Researcher: The target is the bacterial CRISPR-associated endoribonuclease Cas2: MMVLVSYDVSTSSPGGDKRLRKVAKACRDLGQRVQFSVFEIEVDPAQWTALRQRLCDLIDPDIDSLRFYHLGAKWEARVEHVGAKPSLDLKGPLIF

The starting antibody Fv, numbered sequentially along each chain, is: VH: EVQLQQSGAELVRPGSSVKISCKGSGYPLIRHFVNWVKQRPGQGLEWIGQIHPLVDIINYNGKFKGKATLTADKSSSTAYMQLSSLTSEDSAVYFCASPSRETRTAMAFWGQGTSVTVSS VL: DIVLTQSPASLTVSLGQRATISCRASESLLFLDDNYLHWYQQKPGQPPKLLIYRASNLNSGIPARFSGSGSRTDFTLTINPVEADDVATYYCQQDDKRPVTFGGGTKLEIK

Predicted starting complex, target first:
Amino acid sequence: MMVLVSYDVSTSSPGGDKRLRKVAKACRDLGQRVQFSVFEIEVDPAQWTALRQRLCDLIDPDIDSLRFYHLGAKWEARVEHVGAKPSLDLKGPLIF
Amino acid sequence: EVQLQQSGAELVRPGSSVKISCKGSGYPLIRHFVNWVKQRPGQGLEWIGQIHPLVDIINYNGKFKGKATLTADKSSSTAYMQLSSLTSEDSAVYFCASPSRETRTAMAFWGQGTSVTVSS
Amino acid sequence: DIVLTQSPASLTVSLGQRATISCRASESLLFLDDNYLHWYQQKPGQPPKLLIYRASNLNSGIPARFSGSGSRTDFTLTINPVEADDVATYYCQQDDKRPVTFGGGTKLEIK
Repeated sequence: MMVLVSYDVSTSSPGGDKRLRKVAKACRDLGQRVQFSVFEIEVDPAQWTALRQRLCDLIDPDIDSLRFYHLGAKWEARVEHVGAKPSLDLKGPLIF
Repeated sequence: EVQLQQSGAELVRPGSSVKISCKGSGYPLIRHFVNWVKQRPGQGLEWIGQIHPLVDIINYNGKFKGKATLTADKSSSTAYMQLSSLTSEDSAVYFCASPSRETRTAMAFWGQGTSVTVSS
Repeated sequence: DIVLTQSPASLTVSLGQRATISCRASESLLFLDDNYLHWYQQKPGQPPKLLIYRASNLNSGIPARFSGSGSRTDFTLTINPVEADDVATYYCQQDDKRPVTFGGGTKLEIK
């Protein structure tokens, strides 16, 4: 399965630099950076479940955010948001 | 063979808008960030922004916010850039560019460029 | 914004000699063991052409006489030996942080 992970970790807060490095490292362990704070991750469902949980545990949900773009075999994508208020206005998951 | 094909040259009046297209062939354009780059005559390169067509992640250089609007059409594998409120400062060649899977971020594929001339 | 300073602004070399172009970044471009600094060649009337990505990786189809080195803030593009086809302007570019920025360019000419 393919997931794009986009993260926004506040580095102006105490410990933000450390959280950023840990989030980025977790993504790099299983995927590749395709833009500043965006990783392309190709994993099986068990690896994804573990990575998703690890990322959620690493962020401060009051000031950090995660977005997961679940890419299917088609051109459709499903978005999931975790943490601080989303900047992207998407409508629910896409099913094919 | 990978190709990024851009729309043709534009001669436009001040205050108008122009929309430039970038169509990918031999390449899954919609699954990669598409970058846009400005080059004024005899000058260097300036990054405008980027769009990921599949998921609509869009990042702008703050200098071009309000000037450039990036969109894409997934079904036609085409990215677009609209430039608004044109002035002589907008006269330039505009390129689209995208990475390969191997380069990840570095712009391995480039369109041929679209010349925009703003004249009174 | 990360400023990339290239030197020299222009460079004239003899065929068969070594050309060395420097790019200095105002901030480190190192992120988790990769340096997000890339090198492009551009000839008049053409789009830029990617030579080197992430400091030292030779792009597919680029001759081995092009090489890149450096880390963090100091980077070098080396062309050895210089051939007539290498007459162009060379740009460094970073995408470690937004906005993506380019160096001012270095023109290479042959004596």

Where do they meet?

Modeller: The heavy-chain loops cover target strand residues L4, V34, Q35, V38, Y69 and L71, plus loop residue W75. The light-chain loops meet target R33, F36 and a helix bearing A24 and R28. All structures and effects on binding here come from computation, not experiment.

Researcher: What does heavy-chain Q50S, in CDR-H2, do?

Modeller: It is expected to enhance affinity, and becomes the parent. Serine keeps the hydrogen bond to target Q35 with less bulk. Around target F36, heavy-chain W47 and light-chain V100 gain packing, while light-chain K97 loses it and light-chain R98 loses a hydrogen bond. The smaller residue may let this region settle closer.

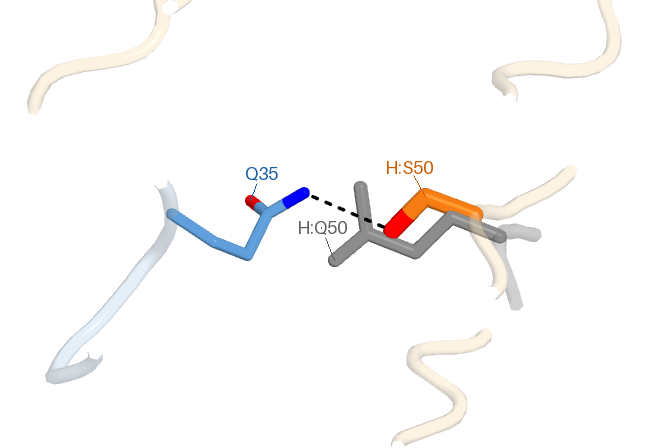
Heavy-chain Q50S beside target Q35, with the old side chain gray, the new orange and target residues blue. Throughout, dashed lines are the polar contacts of just the one model drawn; the text counts only contacts that most of the models share.

Researcher: And heavy-chain P99I with R104G, both in CDR-H3?

Modeller: The pair is expected to enhance affinity and is carried forward. Isoleucine packs against target V34, a hydrophobic contact proline lacked, while glycine gives up arginine's packing on target Q32. Heavy-chain N35 gains a hydrogen bond to target Q35, and the heavy-chain R101 backbone one to target Q32. Neither mutation can be credited alone.

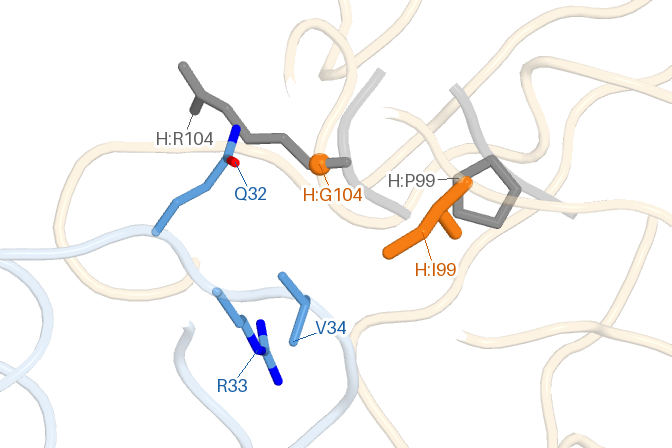
Heavy-chain P99I and R104G with target Q32, R33 and V34.

Researcher: What about heavy-chain R31I and N35S in CDR-H1, with I99E and R101N in CDR-H3?

Modeller: This candidate is expected to reduce affinity greatly, and yields no reliable complex. In the parent, these positions supply, respectively, hydrogen bonds to the target G72 and K74 backbone, a bond to Q35, packing on V34, and salt bridges to E40 and E42. Disturbing so many together probably costs too much.

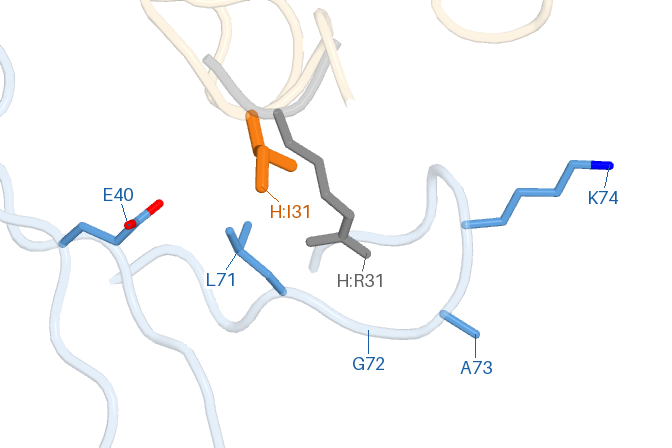
Heavy-chain R31I laid onto the parent's pose, with target E40 and L71 to K74.

Researcher: Heavy-chain R101K with light-chain D96V, in CDR-L3?

Modeller: Predicted affinity is about unchanged, so the parent stays. Lysine keeps the bonds to target Q32 and E42 but loses E40. Valine drops the salt bridge to target R33, which light-chain D95 takes over, perhaps compensating.

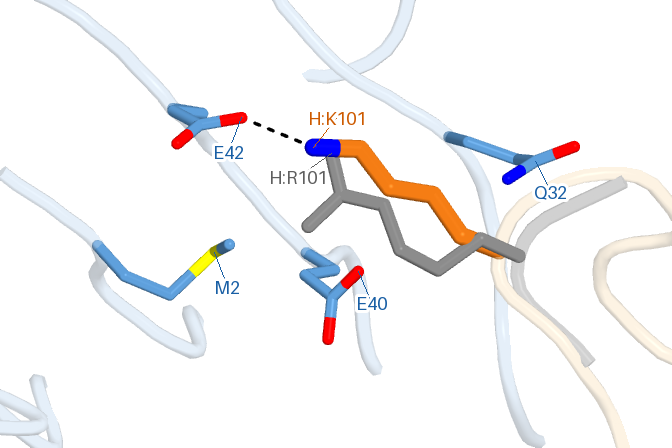
Heavy-chain R101K with target M2, Q32, E40 and E42.

Researcher: How does heavy-chain L54Q, in CDR-H2, fare with light-chain Y36H, in CDR-L1?

Modeller: Together they are expected to reduce affinity. Glutamine still lies against target L71 and W75 and bonds to the target K74 backbone, but heavy-chain R31 loses its bond there. Histidine adds a hydrogen bond to target R33. The new bonds may not repay making two packing residues more polar.

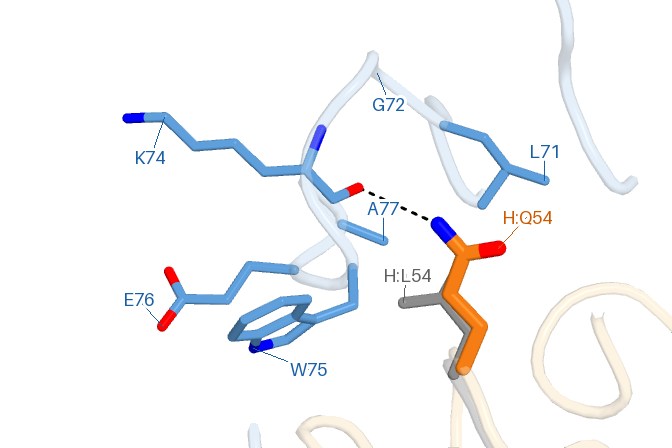
Heavy-chain L54Q with target L71, G72 and K74 to A77.

Researcher: Heavy-chain N59Q, in CDR-H2?

Modeller: Expected affinity holds roughly steady. The longer amide trades a hydrogen bond to target Q35 for one to the F36 backbone, still packing on target F36 and F96. It looks like an even exchange and is not kept.

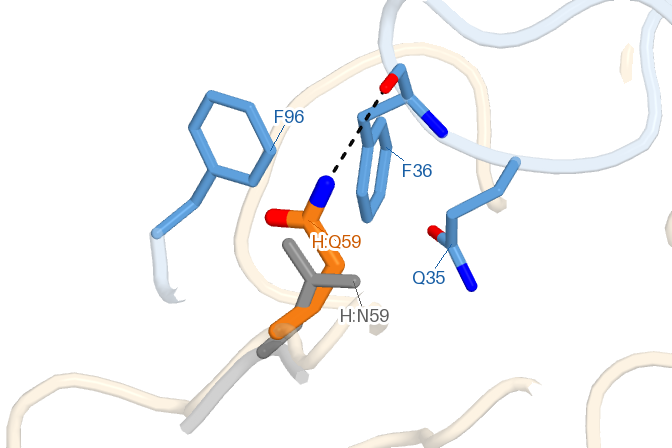
Heavy-chain N59Q with target Q35, F36 and F96.

Researcher: What happens with heavy-chain G104D?

Modeller: It is expected to reduce affinity. Aspartate hydrogen-bonds to target Q32, which glycine only grazes, but heavy-chain R31 loses its bond to target K74 and heavy-chain S75 leaves target W75. The loop may need glycine's flexibility, or the charge may be costly to bury.

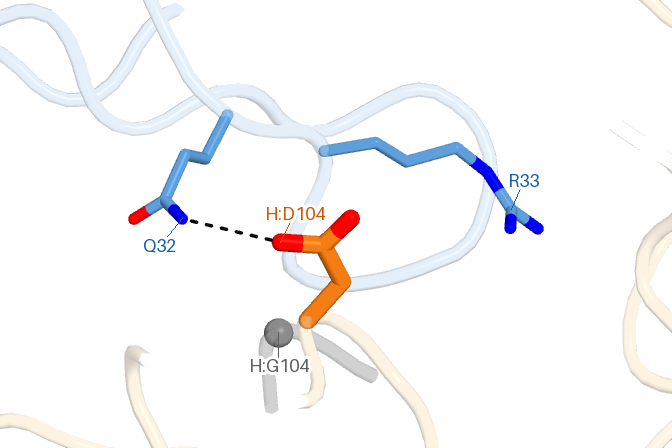
Heavy-chain G104D with target Q32 and R33.

Researcher: And heavy-chain G104L with light-chain L32I, in CDR-L1?

Modeller: The combination is expected to reduce affinity. Isoleucine keeps the packing on target A24, K25 and R28. The new leucine rests on target Q32, but the heavy-chain R101 backbone loses its bond there and heavy-chain T105 leaves target R33, suggesting that bulk displaces the loop.

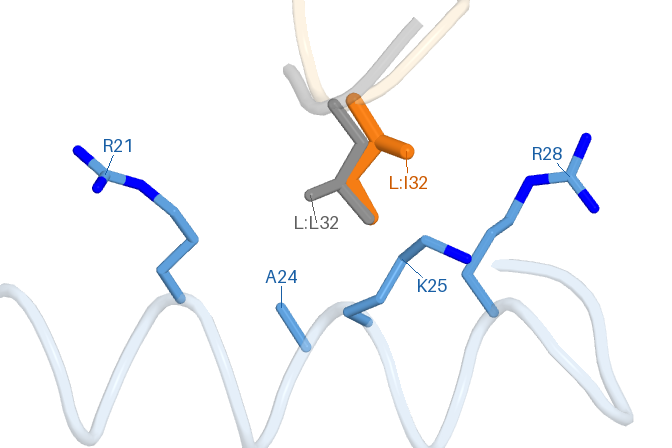
Light-chain L32I with target R21, A24, K25 and R28.

Researcher: Take heavy-chain L54Q, D56Q and R101Y, plus light-chain R98V in CDR-L3.

Modeller: These are expected to reduce affinity. At heavy-chain 54, packing on target L71 and W75 gives way to backbone contacts through hydrogen bonds. Heavy-chain Q56 lets go of target P93 and L94, tyrosine cannot form salt bridges with target E40 and E42, and valine keeps target F36 but loses F96. Any of these losses could contribute.

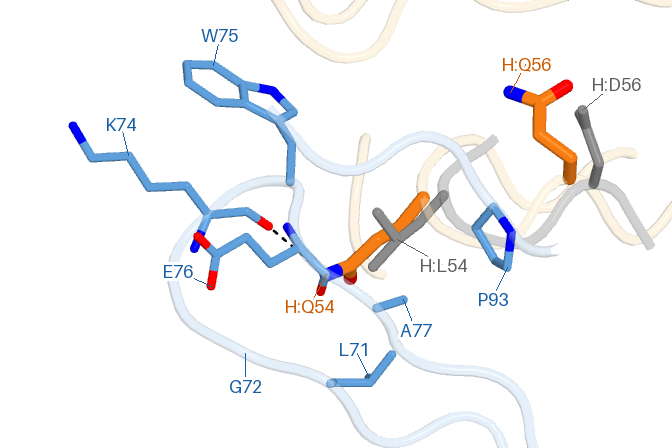
Heavy-chain L54Q and D56Q with target L71, G72, K74 to A77 and P93.

Researcher: Light-chain L32I alone?

Modeller: No real shift in affinity is predicted, and the parent stands. Both isomers cover target A24, K25 and R28 alike. That points to heavy-chain G104L as the likely cause of the earlier pair's decline.

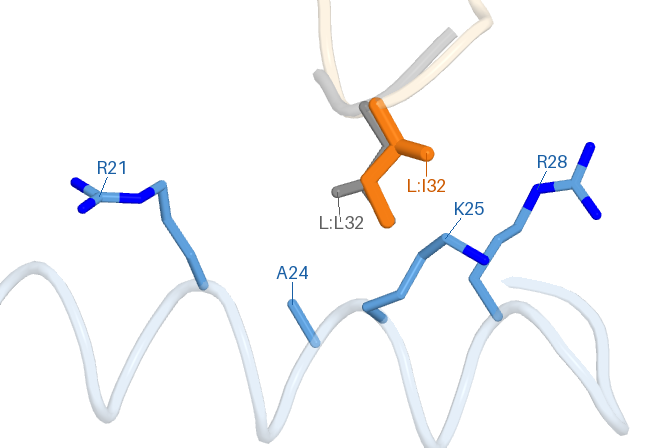
Light-chain L32I with target R21, A24, K25 and R28.

Researcher: What of heavy-chain V55W, in CDR-H2, with light-chain Y36F, D95E and R98T?

Modeller: They are expected to reduce affinity sharply. Tryptophan extends valine's packing on target L4 and Y69 to L71 and A77. Phenylalanine stays on target R33 and the glutamate's backbone bonds to it, but threonine largely abandons target F36 and F96. Heavy-chain R31 loses both bonds to the target backbone, possibly because the large ring shifts the fit.

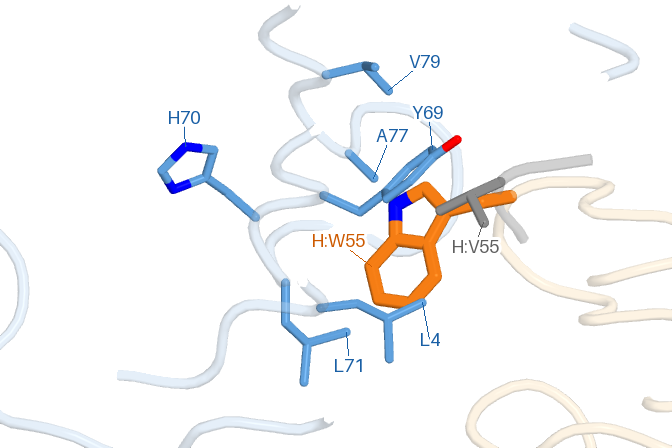
Heavy-chain V55W with target L4, Y69, H70, L71, A77 and V79.

Researcher: Heavy-chain I58W, also in CDR-H2?

Modeller: Predicted affinity stays about level, and the mutation is left behind. Isoleucine packs on target I95 and pairs backbone to backbone with L94 and F96, whereas tryptophan makes no lasting contact. The contacts do not explain why this costs so little.

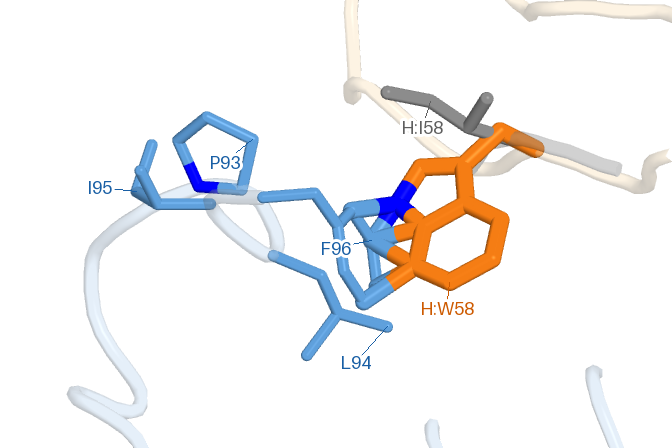
Heavy-chain I58W with target P93, L94, I95 and F96.

Researcher: Heavy-chain F33L, in CDR-H1, with heavy-chain S50P and I58L and light-chain L32W?

Modeller: This set is expected to reduce affinity severely, and its placement on the target is uncertain. It removes the ring covering target V34, Q35 and V38 and the hydroxyl bonding to Q35. Proline may also distort its strand, and tryptophan may crowd the target helix, but the effects cannot be separated.

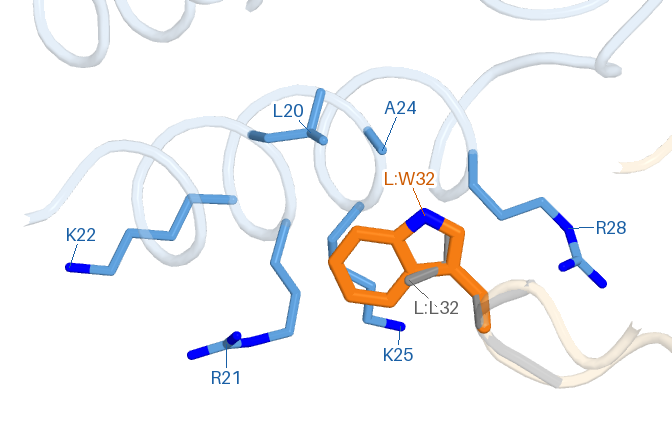
Light-chain L32W laid onto the parent's pose, with target L20 to K22, A24, K25 and R28.

Researcher: Light-chain D96E?

Modeller: Affinity is expected to remain much the same, so the parent is retained. Glutamate keeps the charge yet loses both the salt bridge and the hydrogen bond to target R33. As with valine here, those contacts appear dispensable.

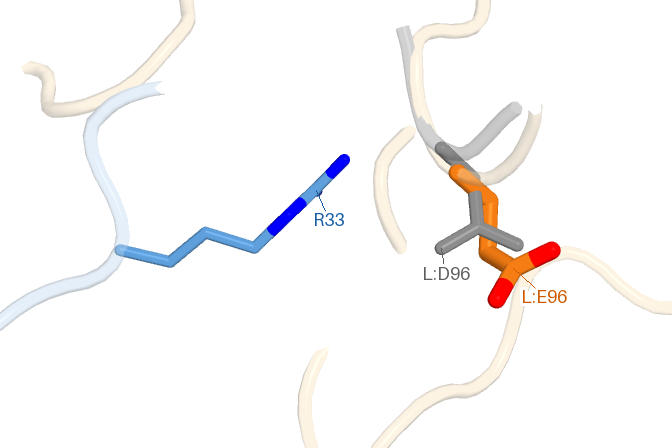
Light-chain D96E with target R33.

Researcher: How about heavy-chain L29F and H32K, in CDR-H1, with light-chain D96T and R98E?

Modeller: They are expected to enhance affinity, and all four enter the parent. Lysine forms a salt bridge to target E40, where histidine had no steady contact; heavy-chain 29 stays off the target. Threonine releases target R33, and light-chain D95 takes up that salt bridge while packing on target F36. Glutamate keeps F36 but loses target F96. Better charge matching is plausible, though no mutation is isolated.

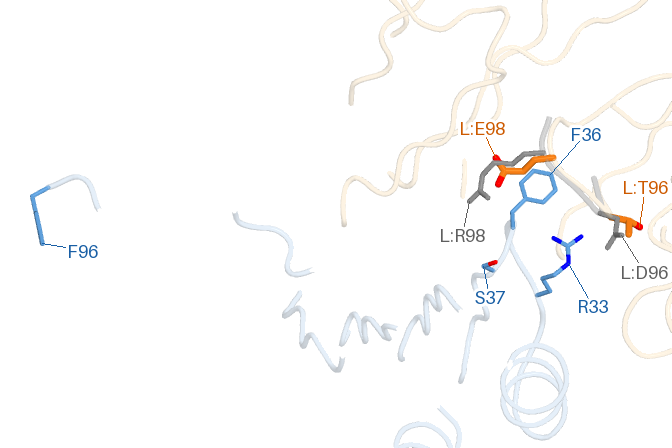
Light-chain R98E and D96T with target R33, F36, S37 and F96.

Researcher: And heavy-chain S50Q with light-chain Y36D?

Modeller: This pairing is expected to reduce affinity. Glutamine loses serine's hydrogen bond to target Q35. Aspartate replaces ring packing on target R33 with a salt bridge, and light-chain F31 also leaves that arginine. The earlier preference for serine fits, and the lost aromatic cover may add to the cost.

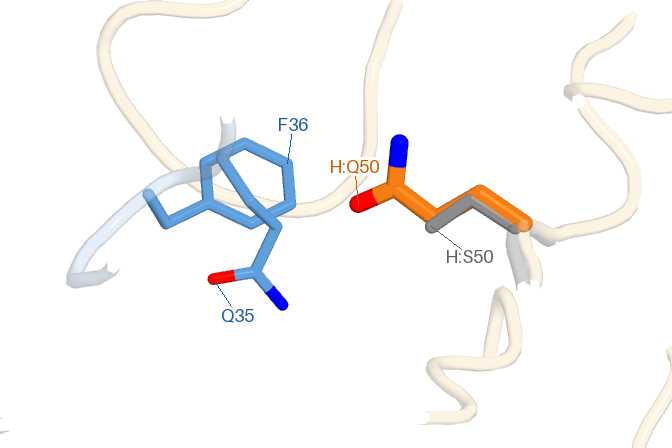
Heavy-chain S50Q with target Q35 and F36.

Researcher: Which design comes out best overall?

Modeller: The one with heavy-chain L29F, H32K, Q50S, P99I and R104G and light-chain D96T and R98E. Its interface is confidently modelled, and its predicted affinity is far above the start's.

Its sequence is: VH: EVQLQQSGAELVRPGSSVKISCKGSGYPFIRKFVNWVKQRPGQGLEWIGSIHPLVDIINYNGKFKGKATLTADKSSSTAYMQLSSLTSEDSAVYFCASISRETGTAMAFWGQGTSVTVSS VL: DIVLTQSPASLTVSLGQRATISCRASESLLFLDDNYLHWYQQKPGQPPKLLIYRASNLNSGIPARFSGSGSRTDFTLTINPVEADDVATYYCQQDTKEPVTFGGGTKLEIK

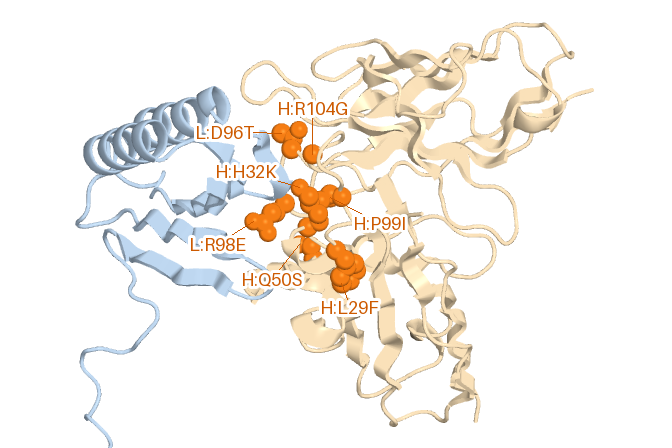
The final complex, with target pale blue, binder pale orange and side chains differing from the start as orange spheres.

Researcher: So what does this target want from a binder?

Modeller: The predictions favor close cover of target R33 to F36. That means aromatic heavy-chain F33 and aliphatic I99 over target V34, a small hydrogen-bonding residue at heavy-chain 50 for target Q35, and glycine at heavy-chain 104. Target R33 is met by the light-chain F31 and Y36 rings and a nearby acid, light-chain D95.

Around that core, the favored design keeps hydrophobic heavy-chain I30, L54, V55 and I57 on target W75, L71 and Y69, and heavy-chain R31 bonded to the target backbone. It sets a positive charge against target E40 and an aliphatic light-chain 32 against the helix.

The predictions argue against aspartate or leucine at heavy-chain 104 and, less certainly because mutations came together, against polar replacements at heavy-chain 54 or light-chain 36. An added hydrogen bond or salt bridge is no assured gain when it disturbs the surrounding fit.